# Nanobody variants against a Campylobacterota Ysc84 actin-binding domain-containing protein

Target, Ysc84 actin-binding domain-containing protein: MKTNFLKTLLLLTLFLGTALHADFINQPKEIIDANANAAIQQFYKDVKGGEAFLSKVKGYLVFPSVVKAGFVVGGKYGEGVLRVDGKSVGYYSIAAGSVGFQLGAQKASYIIAFVTQDALDKFMKSNGWEAGVDGAITVAKWGAGTDISTISYQNPIYAFVFGEKGLMYNLNLEGTKFTKLNR

Starting nanobody, numbered sequentially along the chain: EVQLVESGGGVVQPGGSLRLSCAASGFTLRFYLTYWYRQAAGIERELIAAIDNDGYTLYVDSVKGRFTISRDNSENTMYLQMNSLRAEDTGLYYCARLDVLVSDDYFGFDLIWGQGTLVTVSS

A model of the two together, with the target as the first chain:
């Protein structure tokens, strides 16, 4: 009970402390905004009709760099911005638990679009918002060459997850926690 | 209230099999990183297996190939299938769920534990 439990707790704390002091946590808002702009441009390249789609939604979160790391107990973490009418209105973290080792810091960009005003308002009013608990997020499965602006917007919240190789589809966002940051 | 309740422990002979259950209430199990730990007498709890919301699994070397973690989302229950049991597998088996702690300058984890179920591997 004593040594192995303490080592397990110490390892978890040490790993978290090391990861949380990297360049991807506690970023200045100017850096978050600049990186979000780059991620949005990449989204326009990967998703036909993406610019028109984002112009039609009520607001969207951009997490330009979500890092998945960990061995025994790991996490996904990123910092991002909420855009409404093209303006930065708040800064948020995205976090979830994750198993699986990623060699080096692999990252993905997330765009989470609020199609309905009700979904956006509930998100902004929340004190910590959790996917699957406080609302469902639909991970978009949209092929290259199809204009996304032509689909039915029956779901209130869509997510687009993309990396160096374009859109990623085999993802589950349930249990992901979004937390407002003071930036 | 978030709760985890283990069951399925018992006495089994070496080489035998058991299936442990971890029934979750107050939360949707498949949304979270969840674990099996065990604790033999006189030593600390040790991680043995984990499964995340994407279905990725991890096993420690001592159980790899013998133990299988799984879940049934319709019953909100996680399982540990234990095959080829050995005397050193004797102990209290706990399930646990990750709790994510986030603030402006901190990202960390805690665990929510079940009460444990006893597995005894003996002749």
């Amino acid at each position: 009970m004593k040594t192995n439990f303490l080592k397990t707790l110490l390892l978890l704390t040490l790993f978290l402390g090391t990861a949380l002091h990297a360049d991807f946590i506690n970023q200045p808002k100017e850096i978050i905004d600049a990186n979000a702009n780059a991620a949005i441009q990449q989204f326009y390249k990967d998703v036909k009709g993406g610019e028109a789609f984002l112009s039609k939604v009520k607001g969207y979160l951009v997490f330009p760099s979500v890092v998945k790391a960990g061995f025994v107990v790991g996490g996904k973490y990123g910092e991002g911005v909420l855009r409404v009418d093209g303006k930065s209105v708040g800064y948020y973290s995205i976090a979830a638990g994750s198993v699986g080792f990623q060699l080096g810091a692999q990252k993905a960009s997330y765009i989470i679009a609020f199609v309905t005003q009700d979904a956006l308002d509930k998100f902004m009013k929340s004190n910590g918002w959790e996917a699957g608990v406080d609302g469902a997020i639909t991970v978009a499965k949209w092929g290259a060459g199809t204009d996304i602006s032509t689909i039915s917007y029956q779901n209130p919240i869509y997510a687009f997850v993309f990396g160096e190789k374009g859109l990623m589809y085999n993802l589950n966002l349930e249990g992901t926690k979004f937390t407002k940051l003071n930036r | 209230e978030v709760q985890l309740v283990e069951s399925g422990g018992g006495v089994v002979q070496p080489g035998g099999s058991l299936r442990l259950s971890c029934a979750a209430s107050g939360f949707t199990l498949r949304f979270y990183l969840t674990y099996w730990y065990r604790q033999a007498a006189g030593i600390e709890r040790e991680l043995i297996a984990a499964i995340d919301n994407d279905g990725y699994t991890l096993y420690v070397d001592s159980v790899k190939g013998r133990f299988t973690i799984s879940r049934d989302n319709s019953e909100n229950t996680m399982y540990l299938q234990m095959n080829s049991l050995r005397a050193e597998d004797t102990g209290l088996y706990y399930c646990a769920r990750l709790d994510v702690l986030v603030s402006d300058d901190y990202f960390g984890f805690d665990l929510i534990w079940g009460q444990g179920t006893l597995v005894t591997v003996s002749s």

All structures, and every verdict on whether binding rises, falls or holds, are computed rather than measured.

## 1. F107→V

In the starting nanobody, F107 of CDR3 rests against target strand residues Y77 and A95. With valine there, the design outperforms the start in silico and becomes the template, the best design so far and the base for further substitutions.

V107 keeps target Y77 and trades A95 for I25. The binder also shifts, so that its L33 reaches target G74 and its Y35 hydrogen-bonds to the backbone of target V73. The gain may owe more to this resettling than to valine's own contacts.

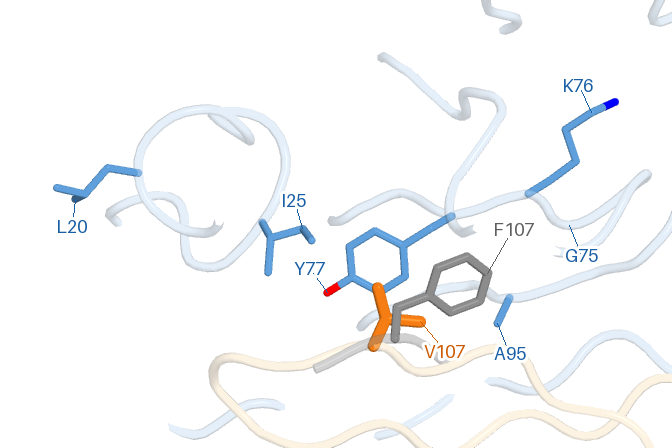
F107→V near target I25, Y77 and A95, with the old side chain gray, the new one orange and target residues blue. The close-ups each come from a single predicted structure, whose polar contacts are dashed; only those that persist from model to model count as bonds in the text.

## 2. D54→N

The template's D54, in CDR2, touches target L171 and hydrogen-bonds to the backbone and side chain of N172. Predicted affinity is higher with asparagine, which is carried forward.

N54 makes the same contacts with nearly the same shape, suggesting that the benefit comes from removing a charge that is costly to shield from water.

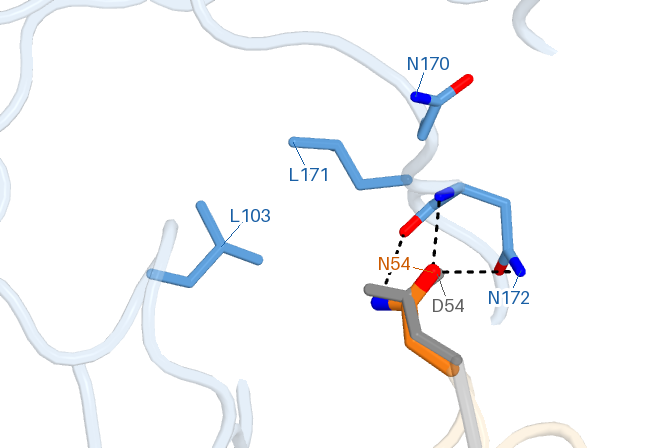
D54→N beside target L171 and N172.

## 3. N54→S

Serine now replaces that asparagine, shortening the side chain facing target L171 and N172. The substitution is computed to be favorable and joins the template.

S54 keeps the L171 contact and the bond to the N172 backbone, giving up the one to its side chain. Nearby, binder Y56 gains a hydrogen bond to the backbone of target N170. A smaller neutral residue may let CDR2 settle better against this loop.

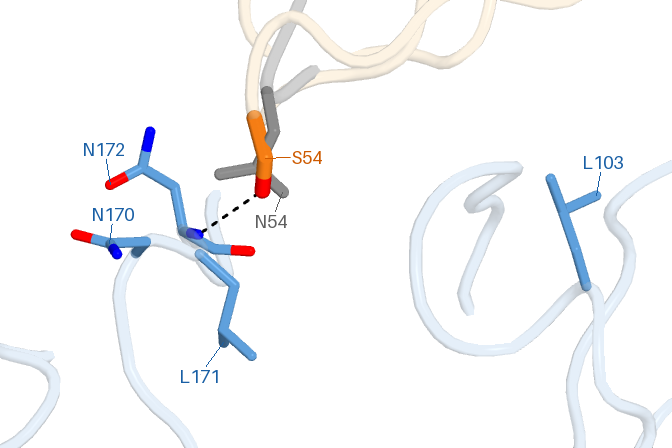
N54→S with target N170, L171 and N172.

## 4. S103→W

S103 in CDR3, which only grazes target L181, becomes tryptophan. Predicted binding is essentially unchanged, and the template keeps serine.

The indole finds no lasting partner. Contacts with target N182 pass from binder D104 to D105, so the loop appears to rearrange without net benefit.

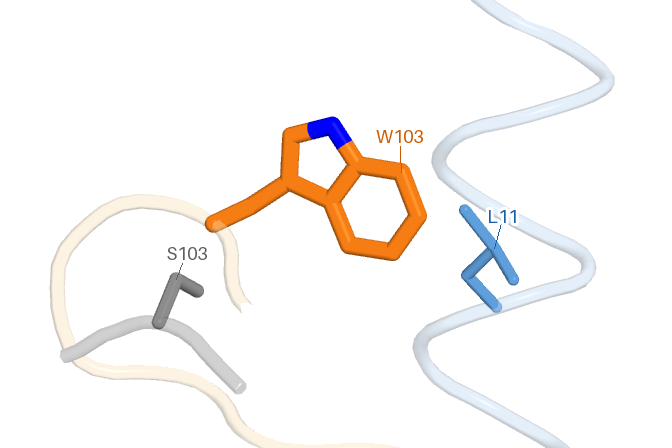
S103→W, shown with target L11.

## 5. Y56→Q

Y56 in CDR2 lies against target G100 and hydrogen-bonds to the N170 backbone. Glutamine here is predicted to impair binding and is not retained.

Q56 still touches G100 but lacks the N170 bond. The long, rigid tyrosine is probably better able to span both sites.

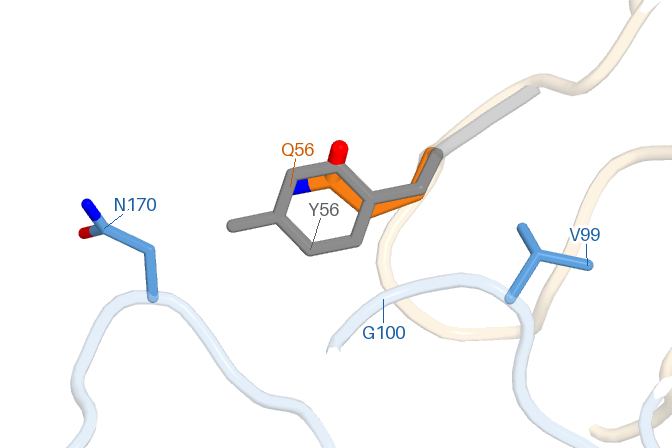
Y56→Q among target V99, G100 and N170.

## 6. D110→Y

D110 in CDR3 has only marginal contact with target V72. The calculation favors tyrosine in its place, and this design becomes the template.

Y110 is just as peripheral, so direct contacts do not explain the gain. Elsewhere, binder V100 and F109 both pick up target A95, while binder D104 loses a salt bridge to target R183. An indirect effect on the shape or charge of CDR3 is plausible.

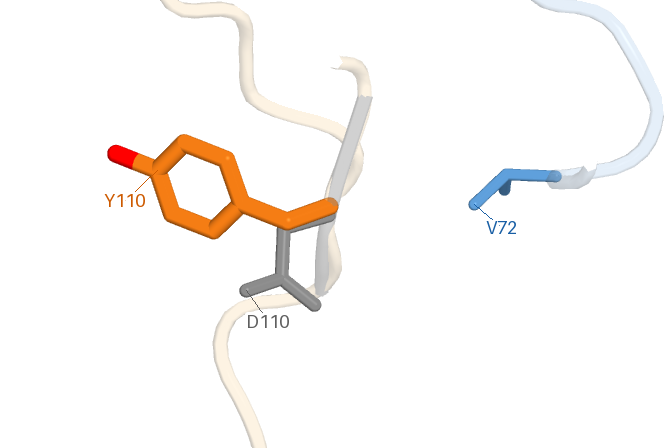
D110→Y near target V72.

## 7. V107→T

Binder V107 sits against target I25 and Y77, and threonine swaps one of its methyl groups for a hydroxyl. This design underperforms the template in silico, so valine stays.

T107 holds Y77 but loses I25, and binder D105 loses target N26. Since the two side chains are similar in size, added polarity at a hydrophobic patch is the likely cost.

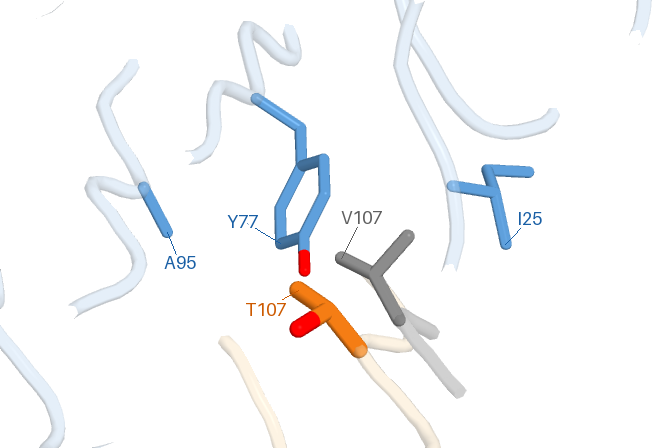
V107→T with target I25, Y77 and A95.

## 8. T57→M

Methionine replaces T57, a CDR2 residue that merely brushes target V99. The calculation finds little difference, and the template is unchanged.

M57 engages V99 no more than threonine does, which suggests that this side chain contributes little to the interface.

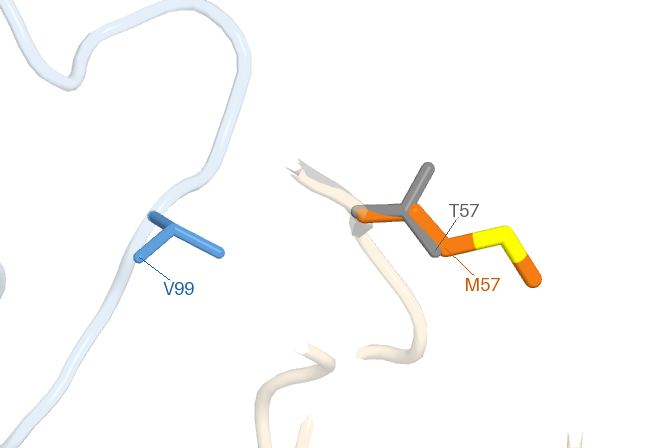
T57→M near target V99.

## 9. D52→H

D52 in CDR2 nestles against target S98 and V99 and hydrogen-bonds to the backbones of V99 and G100. With histidine, predicted affinity is far lower, and aspartate is kept.

H52 still touches S98 and V99 but bonds to the target's G97 backbone instead. The pose shifts, costing binder Y32 its packing with target E130 and G175, and binder Y35 its contact with target V72. The bulkier ring probably cannot reproduce the way a compact carboxylate accepts backbone hydrogen bonds.

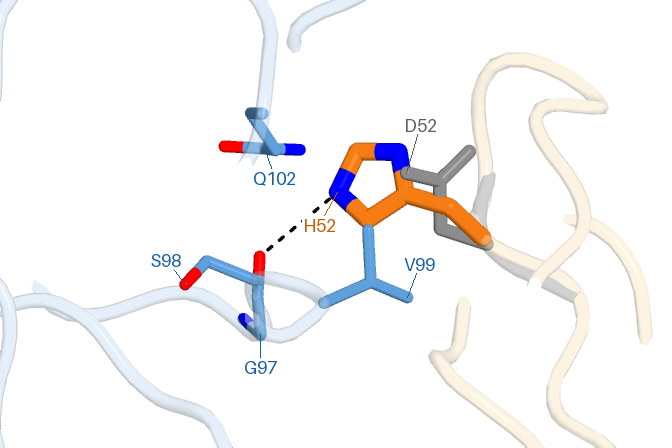
D52→H near target G97, S98 and V99, with the old binder laid onto the new pose.

## 10. Y56→G

Glycine removes the side chain of binder Y56, the residue contacting target G100 and N170. The substitution is strongly disfavored by the calculation and is set aside.

G56 makes only a glancing contact with target F101, and binder S54 loses target L171. Glutamine keeps the G100 contact and costs less, so tyrosine's packing and its hydrogen bond both seem to matter.

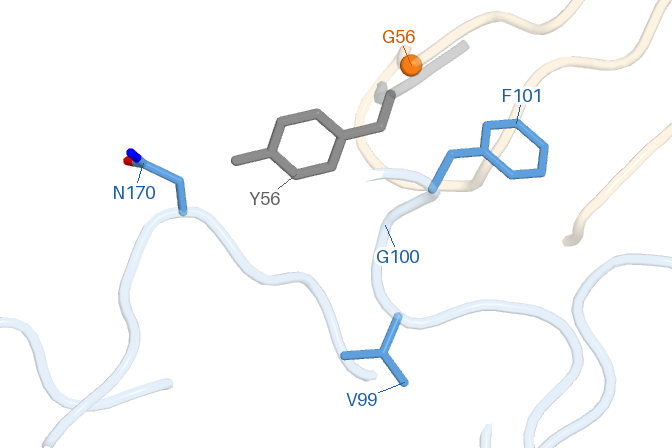
Y56→G with target V99, G100, F101 and N170.

## 11. L58→W

L58 in CDR2 makes a hydrophobic contact with target V99. Tryptophan is computed to be highly unfavorable, and leucine remains.

W58 leaves V99 for target V72 and F101 as the pose moves. Binder L33 loses target G74, and binder Y35 loses its bond to the target's V73 backbone. The indole seems too large to fit without displacing CDR1.

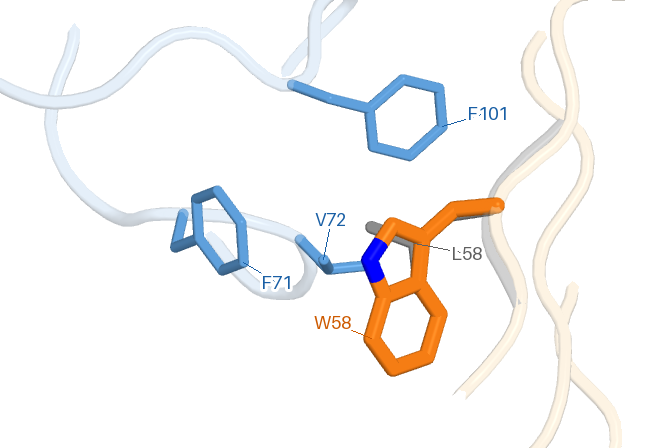
L58→W near target F71, V72 and F101, with the old binder laid onto the new pose.

## 12. D104→E

D104 in CDR3 contacts target N182, hydrogen-bonding to its backbone and side chain, while its own backbone bonds to target R183. Lengthening it to glutamate leaves predicted affinity about level, so aspartate stays.

E104 adds contact with target L181 and a salt bridge to R183, but loses the bond to the N182 side chain. These changes may offset one another.

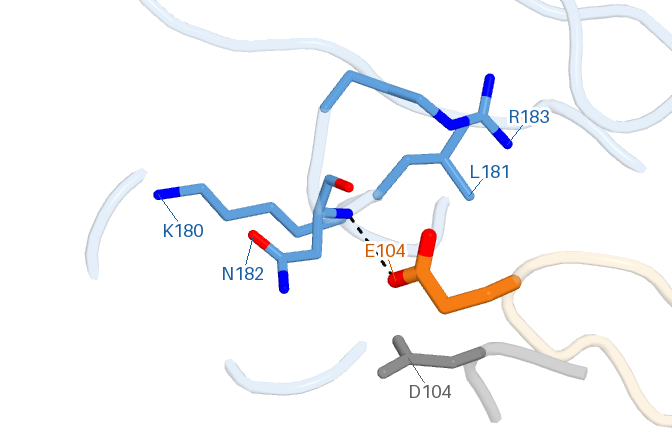
D104→E beside target L181, N182 and R183.

## 13. D99→T

D99 in CDR3 forms a salt bridge with target K177. The threonine design performs on a par with the template in silico and is not adopted.

T99 has no stable target contact. The salt bridge apparently adds little, perhaps because its attraction only just repays the cost of stripping water from both charges.

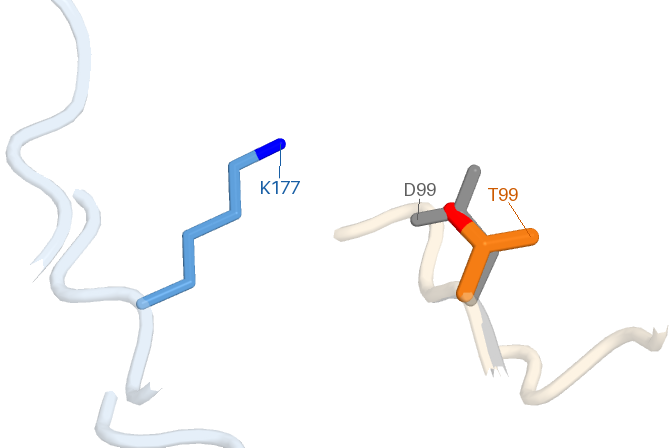
D99→T near target K177.

## 14. V107→F

Binder V107, against target I25 and Y77, returns to the starting phenylalanine. The substitution is computed to be roughly neutral, and the template keeps valine.

F107 retains both partners and adds target F24 and A69 without evident reward. Valine's advantage in design 1 therefore seems to depend on the surrounding sequence and pose. In this template, either hydrophobic residue serves.

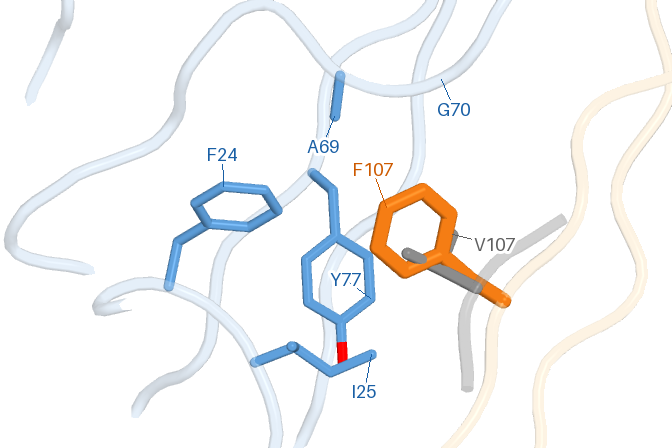
V107→F among target F24, I25, A69 and Y77.

## 15. N53→D

N53 in CDR2 hydrogen-bonds to the backbones of target N172 and E174. Aspartate is predicted to impair binding severely, and asparagine is retained.

The variant yields no reliable pose, so its contacts cannot be read. Aspartate lacks the amide that can donate to backbone carbonyls, and it would put a negative charge near E174. Either could explain the loss.

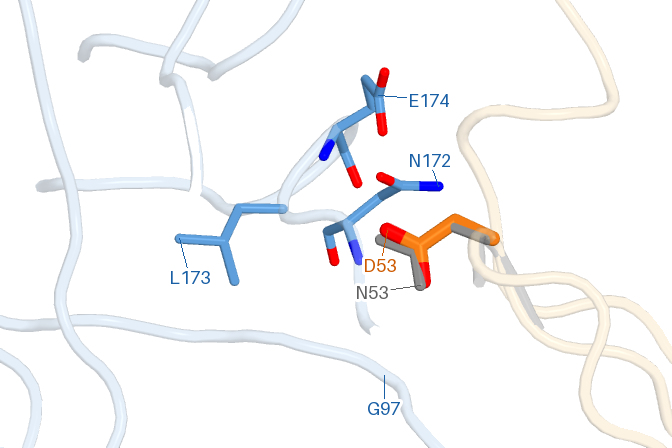
N53→D near target N172, L173 and E174, with the variant laid onto the template's pose.

## What the predictions favor

The best design overall is design 6, which carries D54→S, F107→V and D110→Y. Its predicted affinity is far higher than that of the start.

Final sequence: EVQLVESGGGVVQPGGSLRLSCAASGFTLRFYLTYWYRQAAGIERELIAAIDNSGYTLYVDSVKGRFTISRDNSENTMYLQMNSLRAEDTGLYYCARLDVLVSDDYVGFYLIWGQGTLVTVSS

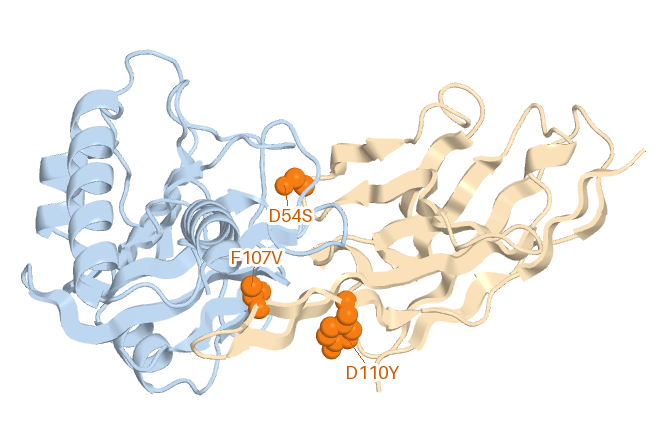
The final complex, with the target pale blue, the binder pale orange and side chains that differ from the start as orange spheres.

In the models, this target wants a CDR2 that hydrogen-bonds to the backbone of its loops at V99–G100 and N170–E174. The predictions favor a compact acceptor at binder position 52 (aspartate), an amide at 53, a small neutral residue at 54, tyrosine at 56 and a moderately sized aliphatic residue at 58. Binder R30, F31, Y32, L33 and Y35 in CDR1 supply further contacts, as does F109 in CDR3, though none of these is varied here.

In CDR3, the calculation prefers a hydrophobic residue at 107, against target I25 and Y77. It also prefers tyrosine to aspartate at 110, for reasons that remain uncertain. Binder positions 57, 99, 103 and 104 each tolerate the one substitution tried, and salt bridges to target K177 or R183 appear to matter little.

The predictions argue against negative charge at binder positions 53 and 54, bulky rings at 52 and 58, loss of the tyrosine at 56 and polarity at 107. Added contacts alone do not reliably raise predicted affinity, and preserving the fit of CDR2 against the target backbone appears to count for more.